# Minibinder variants against the copper chaperone PCu(A)C

A methionine on a methionine-rich strand was the landmark of this site on PCu(A)C, a bacterial copper chaperone. The site also included an arginine, a loop of mostly small residues and, toward the C-terminus, a valine and a lysine. All structures and binding effects described here were computed, so experiments might show something different.

Target sequence: MKNITRRLSYLVMLFALSGGLANAQGVKAGDIVITQAWSRATPAGAKVAGGYLTIENKGTAPDRLISGSGDIAGKLEIHEMAMNNGVMTMRALDKGLSIEPGKTVKLAPGGNHLMLMDLKQPFKEGDKVPVTLQFEKAGKVTLSLDVQSVGAKGPAGADKK

Starting binder sequence: ENDMPEPEFTEKELRKDAKKYFKILQKIKKGKKLSKKEKKLFVKLFANMDMLLPFIDELDKEQ

Predicted starting complex, target first:
Amino acid sequence: MKNITRRLSYLVMLFALSGGLANAQGVKAGDIVITQAWSRATPAGAKVAGGYLTIENKGTAPDRLISGSGDIAGKLEIHEMAMNNGVMTMRALDKGLSIEPGKTVKLAPGGNHLMLMDLKQPFKEGDKVPVTLQFEKAGKVTLSLDVQSVGAKGPAGADKK
Amino acid sequence: ENDMPEPEFTEKELRKDAKKYFKILQKIKKGKKLSKKEKKLFVKLFANMDMLLPFIDELDKEQ
Repeated sequence: MKNITRRLSYLVMLFALSGGLANAQGVKAGDIVITQAWSRATPAGAKVAGGYLTIENKGTAPDRLISGSGDIAGKLEIHEMAMNNGVMTMRALDKGLSIEPGKTVKLAPGGNHLMLMDLKQPFKEGDKVPVTLQFEKAGKVTLSLDVQSVGAKGPAGADKK
Repeated sequence: ENDMPEPEFTEKELRKDAKKYFKILQKIKKGKKLSKKEKKLFVKLFANMDMLLPFIDELDKEQ
């Protein structure tokens, strides 16, 4: 068997990669798949925190993220960042966020994102923050934001260089 | 009336705030204490972290 040693090496690498699979788990609802859900640890006294995730619509019809909630926050909004006449603003998307069929929409720092407001507790690195998102077609989806370091720029592993 | 004057988040201001935020993050990474003023600034800048991130990334690359 000419490749037995190489196969054993790949098995060892697969076992090493297994440690990361917990961060790649997706949540499905109908045609919607949500992955890479995360947030940052908050400084003491912070009243808001961002929530980030990736939404794929695997279906043939459009869907829309309408709203969300989470027990740790008094309010959860879907926000857009906009620059108008040299002024950066954040505003709530009152009509939600459209996810076209076959497309992936990323809620990421510097773009569209979740804003958890009136926080009841700080977020600490390693926490999991449950949230529920409401989609027009897919319905309710419950998932957890994985809380990263206070300086995090992405989901688990993104800042480990 | 202008109940809320248009905030001046120009690129220059965002770069300035990113430097302040980066400095706070480095202090935290080194385990250093923040002053009361730094803690207040940290909370203020944290709320705008998404706007600051591209300029923070530039500062990281300069290291």

The 63-residue binder began with most of its contacts on helix 2. Its Phe42, Val43 and Phe46 gathered around target Pro43, while its Met51 lay against target Met81 and Met88, the landmark methionine. Binder Asp50 formed a salt bridge with target Arg40, and binder Asp57 and Asp60 paired with target Lys153. Each trial was compared with the template, meaning the best design up to that point.

## Trial 1: Y21N/D57G

Y21N/D57G had a negative predicted effect, and the starting design remained the template. Binder Tyr21 in helix 1 had only grazed target Val150, whereas Asp57 in helix 2 had formed a salt bridge with target Lys153. The variant could not be placed reliably. Losing the charge, or loosening the helix with glycine, may have hurt, but neither substitution was tested alone.

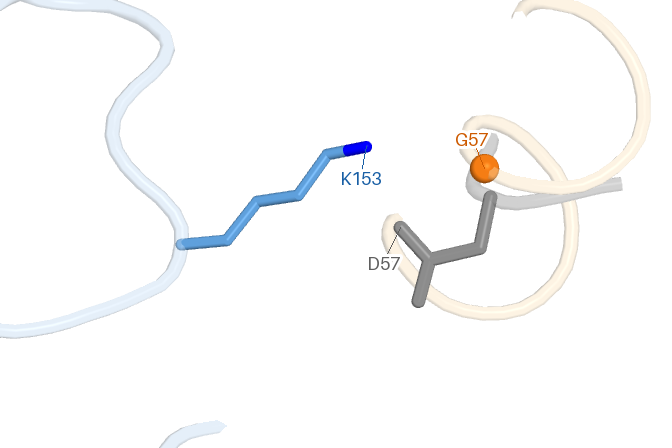
D57G beside target Lys153 (blue), with the old side chain in gray and the new residue in orange, the variant overlaid on the template's pose. These views use one predicted model apiece and draw its polar contacts as dashes; the description keeps to bonds found in a majority of the models.

## Trial 2: F9M/F46Y

The predicted effect of F9M/F46Y was strongly positive, and this variant became the template. In helix 2, Tyr46 kept the phenylalanine's packing against target Ala41, Thr42 and Pro43 and added hydrogen bonds to the backbone of target Arg40 and Ala41, presumably through its hydroxyl.

On the binder's strand, Phe9 had only brushed target Gly86 and Met88, but Met9 formed a backbone hydrogen bond with Met88. Binder Pro7 gained a similar bond with target Met90, while binder Asp50 lost its salt bridge. Both the hydroxyl and the strand pairing plausibly helped, though their shares could not be separated.

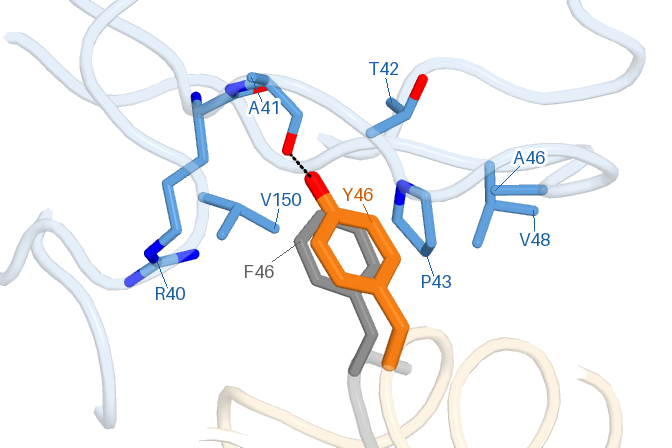
F46Y among target Arg40, Ala41, Thr42, Pro43 and neighboring residues.

## Trial 3: V43M

For V43M the predicted effect was negative, so valine stayed. Binder Val43 in helix 2 had rested against target Pro43 and Gly45. Methionine reached Gly45 and Ala46 but left the proline, suggesting that a compact side chain fitted this loop better.

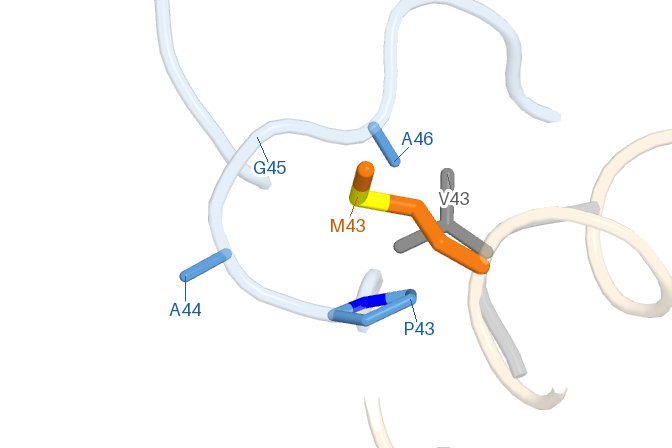
V43M beside target Pro43, Ala44, Gly45 and Ala46.

## Trial 4: M9R/L14E

M9R/L14E produced a strongly negative predicted effect and was dropped. Both binder positions had met target Met88, Met9 through the strand backbone and Leu14 by packing from helix 1. No dependable pose emerged for the variant. Charged side chains probably suited this nonpolar patch poorly, although the damage could not be assigned to either one.

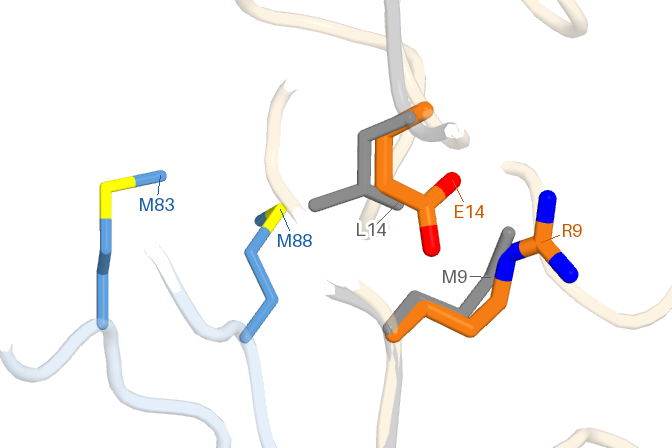
M9R/L14E near target Met83 and Met88.

## Trial 5: L14Q

With L14Q, the predicted effect was negative and the template was unchanged. Leucine's packing against target Met88 gave way to glancing contacts with target Met83 and Met88, although binder Met51 picked up target Thr89. Together with the glutamate variant, this suggested that position 14 needed a hydrophobic side chain.

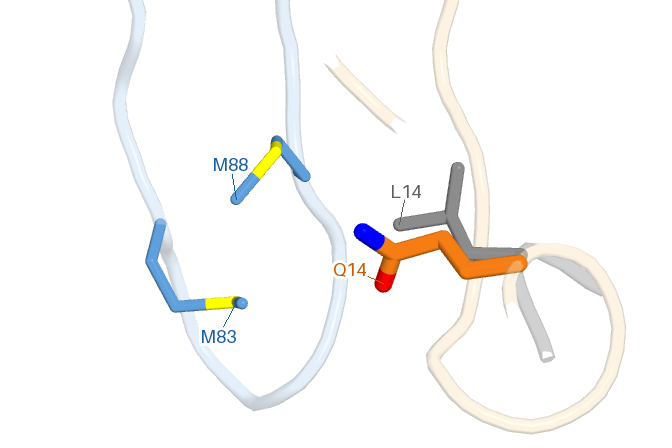
L14Q next to target Met83 and Met88.

## Trial 6: I28L/M51R

I28L/M51R was negative in its predicted effect and was not kept. In helix 1, either residue at position 28 only skimmed target Val150. In helix 2, Arg51 retained methionine's contacts with target Met81, Met88 and Met90 and added a hydrogen bond to the Met88 backbone, while binder Met4 gained target Val48. The cost of placing a charge among methionines may have outweighed these gains, but I28L could also have contributed.

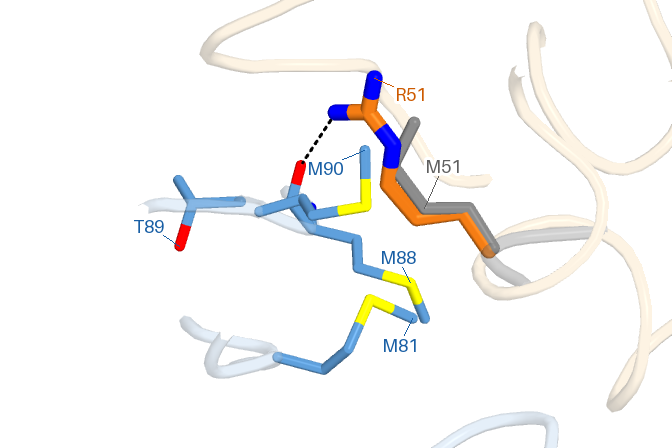
M51R among target Met81, Met88, Thr89 and Met90.

## Trial 7: D3Y/E6K

D3Y/E6K gave a positive predicted effect, and both substitutions entered the template. They sat in the binder's N-terminal loop. Asp3 had lacked a stable contact and Tyr3 only brushed target Val48, while position 6 stayed in faint contact with target Met90. These contacts did not explain the gain.

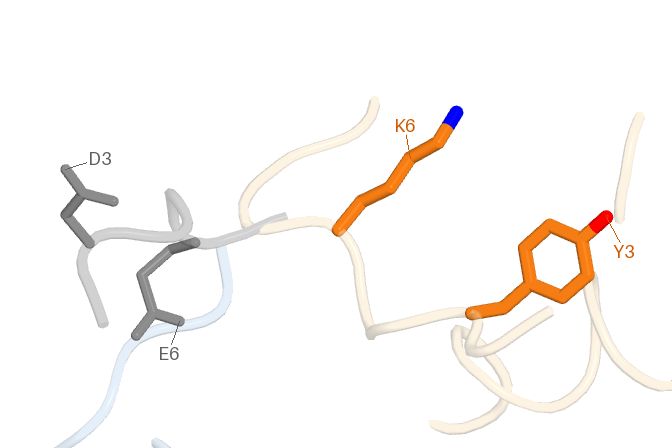
D3Y/E6K with the earlier binder overlaid on the new pose and no target residue near enough to draw.

## Trial 8: E8V/M9L

The predicted effect of E8V/M9L was neutral, leaving the template as it was. On the binder's strand, Glu8 had touched target Val87 and Thr89, and valine kept only Thr89. Leu9 preserved the backbone bond to target Met88, an interaction that needs no particular side chain. Packing of binder Pro5 with target Met115 and binder Ile28 with target Val150 disappeared without evident cost.

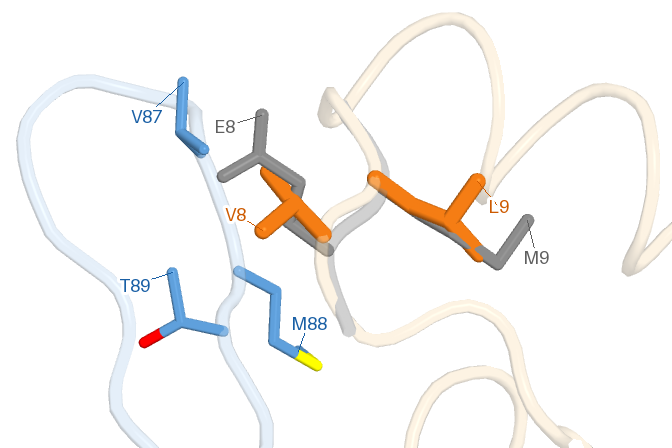
E8V/M9L along target Val87, Met88 and Thr89.

## Trial 9: L53Q

L53Q had a positive predicted effect and was carried forward. In helix 2, glutamine maintained leucine's contact with target Pro109 and added a hydrogen bond to target Arg40. Binder Met49 shifted from Arg40 to target Ala49, and binder Val43 lost target Gly45. A polar partner for the arginine, which leucine could not supply, was the likely benefit.

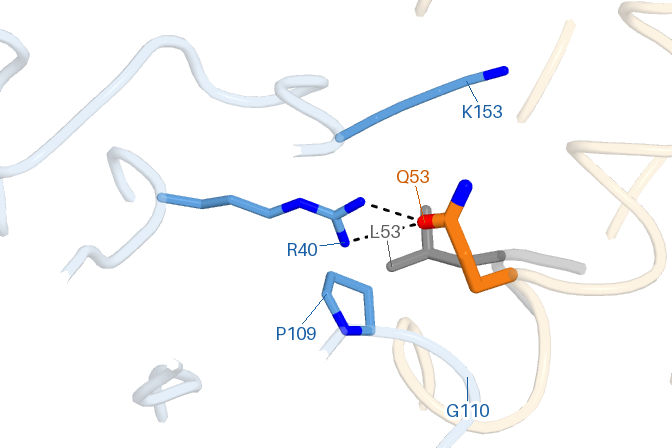
L53Q with target Arg40, Pro109, Gly110 and Lys153.

## Trial 10: E11A

E11A was predicted to be neutral and was not adopted. At the start of helix 1, alanine made the same packing contact and backbone hydrogen bond with target Gly86 as glutamate had. The acidic side chain therefore seemed dispensable.

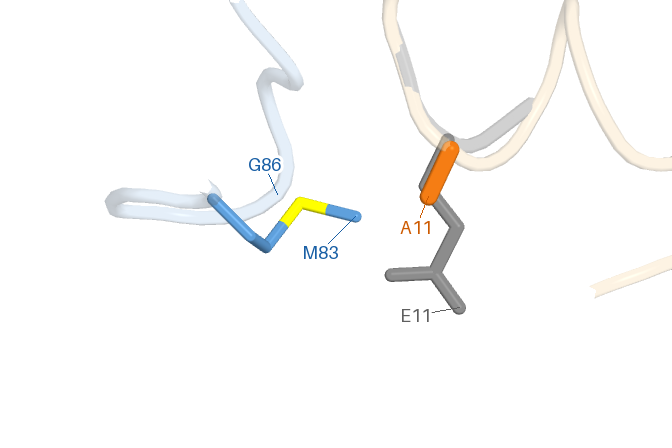
E11A near target Met83 and Gly86.

## Trial 11: T10R

T10R had a negligible predicted effect, so threonine remained. Both residues at this strand position made only marginal contact with target Gly86 and Val87, neither of which offered arginine an opposite charge.

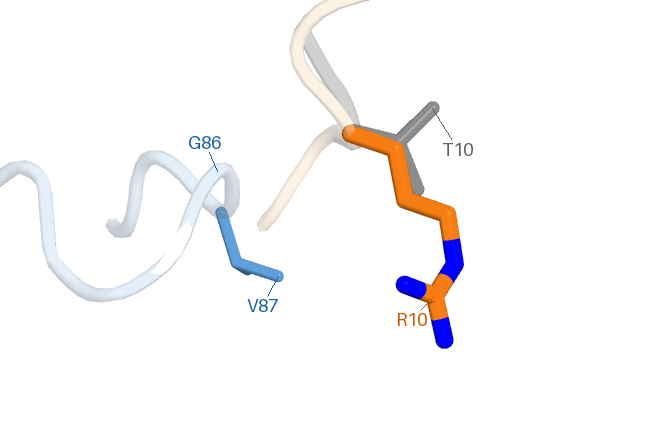
T10R beside target Gly86 and Val87.

## Trial 12: V43W/Y46I

For V43W/Y46I, the predicted effect was strongly negative, and the template stood. In helix 2, Ile46 lost tyrosine's hydrogen bonds to the backbone of target Arg40 and Ala41 and its packing with target Thr42, Ala46 and Val150, retaining only Pro43. Binder Trp43 kept valine's contacts with target Pro43 and Ala46, added Ala44 and Gly45, and hydrogen-bonded to the Ala44 backbone.

Elsewhere, binder Leu25 and Met51 gained packing while Ile28 and Met49 lost some. Removal of the tyrosine was a plausible cause of the decline, but tryptophan's bulk may also have mattered, since enlarging Val43 to methionine had been unfavorable.

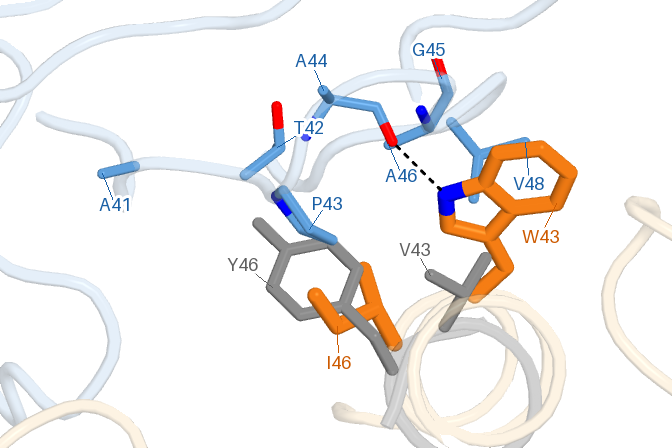
V43W/Y46I against target Ala41 through Ala46 and Val48.

## Trial 13: D17Y

D17Y came out neutral in predicted effect and was set aside. Neither aspartate nor tyrosine at this helix 1 position held a lasting contact with the target. Binder Met49 regained contact with target Arg40, to no apparent advantage.

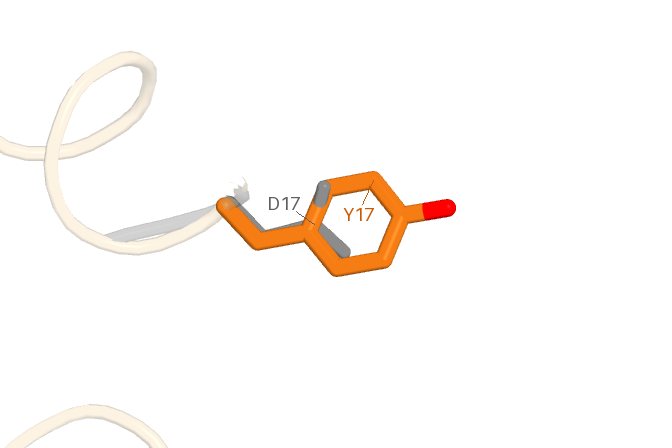
D17Y, with no target residue close enough to show.

## Trial 14: Q26K

No appreciable predicted effect followed from Q26K, and glutamine was retained. This helix 1 position had no consistent target contact before or after, so the added charge presumably found no partner there.

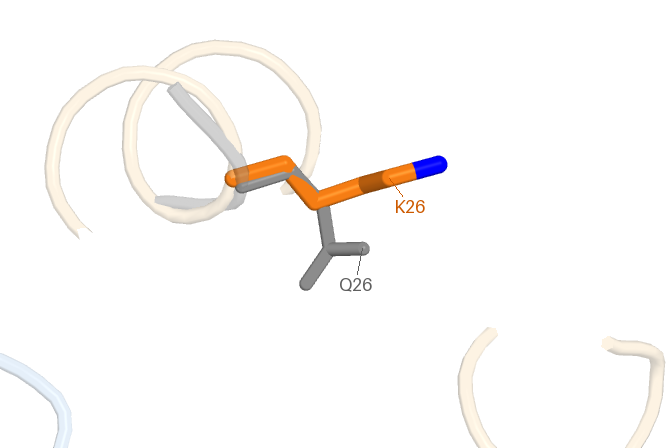
Q26K, with no target residue within drawing range.

## Trial 15: P7L/M9Y

P7L/M9Y yielded a neutral predicted effect and did not replace the template. Leu7 in the binder's loop and Tyr9 on its strand preserved the backbone bonds to target Met90 and Met88, respectively. Binder Tyr46 and Met49 gained some packing, while Glu8 and Met51 lost some. The pairing appeared to tolerate quite different uncharged side chains.

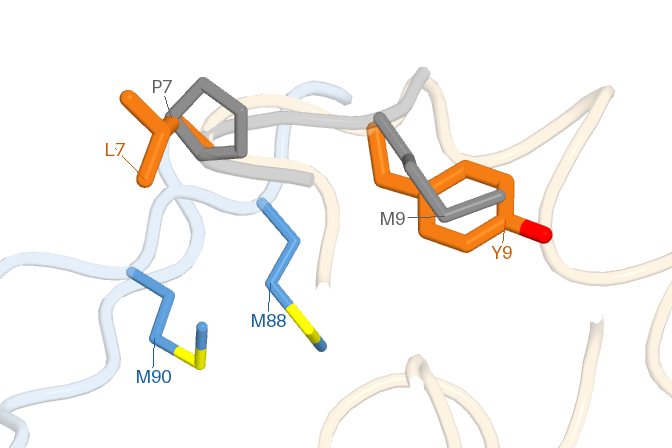
P7L/M9Y alongside target Met88 and Met90.

## Trial 16: Q53E

The predicted effect of Q53E was neutral, so Gln53 stayed in helix 2. Glutamate exchanged the hydrogen bond to target Arg40 for salt bridges with Arg40 and Lys153, and touched target Gly110 as well as Pro109. Binder Pro54 lost Gly110, and packing shifted around binder Tyr46 and Met49. The cost of stripping water from a charge may have offset the new bridges.

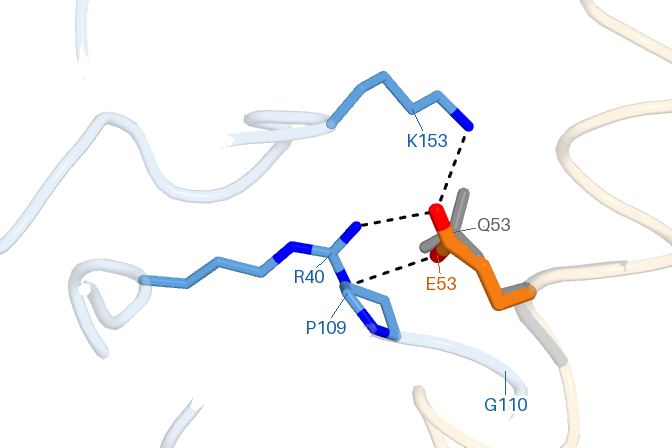
Q53E with target Arg40, Pro109, Gly110 and Lys153.

## Trial 17: P54V

P54V had essentially no predicted effect and was not taken up. Valine lay against target Gly110 from helix 2, just as proline had. Binder Tyr46 lost its hydrogen bond to the backbone of target Arg40, which suggested that this particular bond was either dispensable or compensated for.

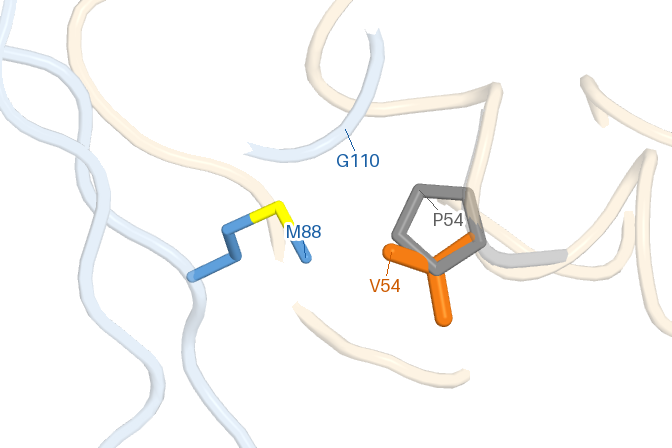
P54V near target Met88 and Gly110.

## The resulting design: D3Y/E6K/F9M/F46Y/L53Q

The best design overall was the template established in trial 9. Relative to the start, the predicted effect of its substitutions was strongly positive, and its interface was modelled with confidence.

Final binder sequence: ENYMPKPEMTEKELRKDAKKYFKILQKIKKGKKLSKKEKKLFVKLYANMDMLQPFIDELDKEQ

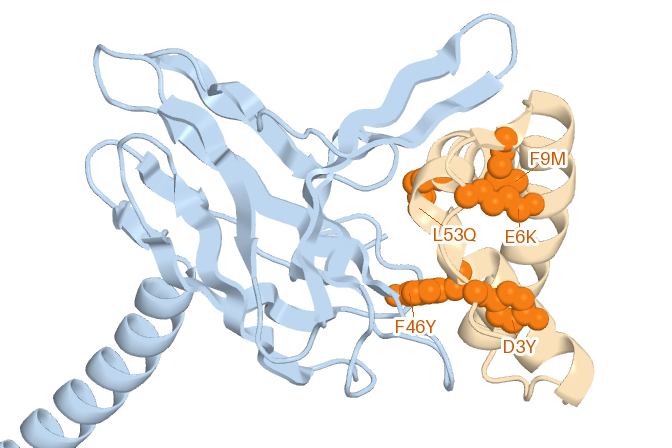
The whole final complex, with the target in pale blue, the binder in pale orange and the side chains of D3Y/E6K/F9M/F46Y/L53Q as orange spheres.

## What the predictions favored

Around target Pro43, the predictions favored binder Phe42, a compact Val43 and a Tyr46 that combined ring packing with hydrogen bonding to the target backbone, though position 46 was never changed alone. Target Arg40 was better served by glutamine or glutamate at binder position 53 than by leucine. Binder Asp50 bonded to target Tyr52 and Gly110, and Asp57 and Asp60 paired with target Lys153, but their individual contributions were untested.

Along target Gly86, Met88 and Met90, the favored arrangement was backbone pairing through binder positions 11, 9 and 7, with hydrophobic Leu14 and Met51 covering the target's methionines. Methionine, leucine and tyrosine all appeared acceptable at position 9. D3Y/E6K was favored as a pair without a clear structural reason, while the substitutions at binder positions 10, 11, 17, 26 and 54 made little difference.

The predictions argued against polar or charged residues at binder position 14 and longer side chains at 43. On the weaker evidence of paired substitutions, they also disfavored arginine at 9 or 51, isoleucine at 46 and the combination Y21N/D57G.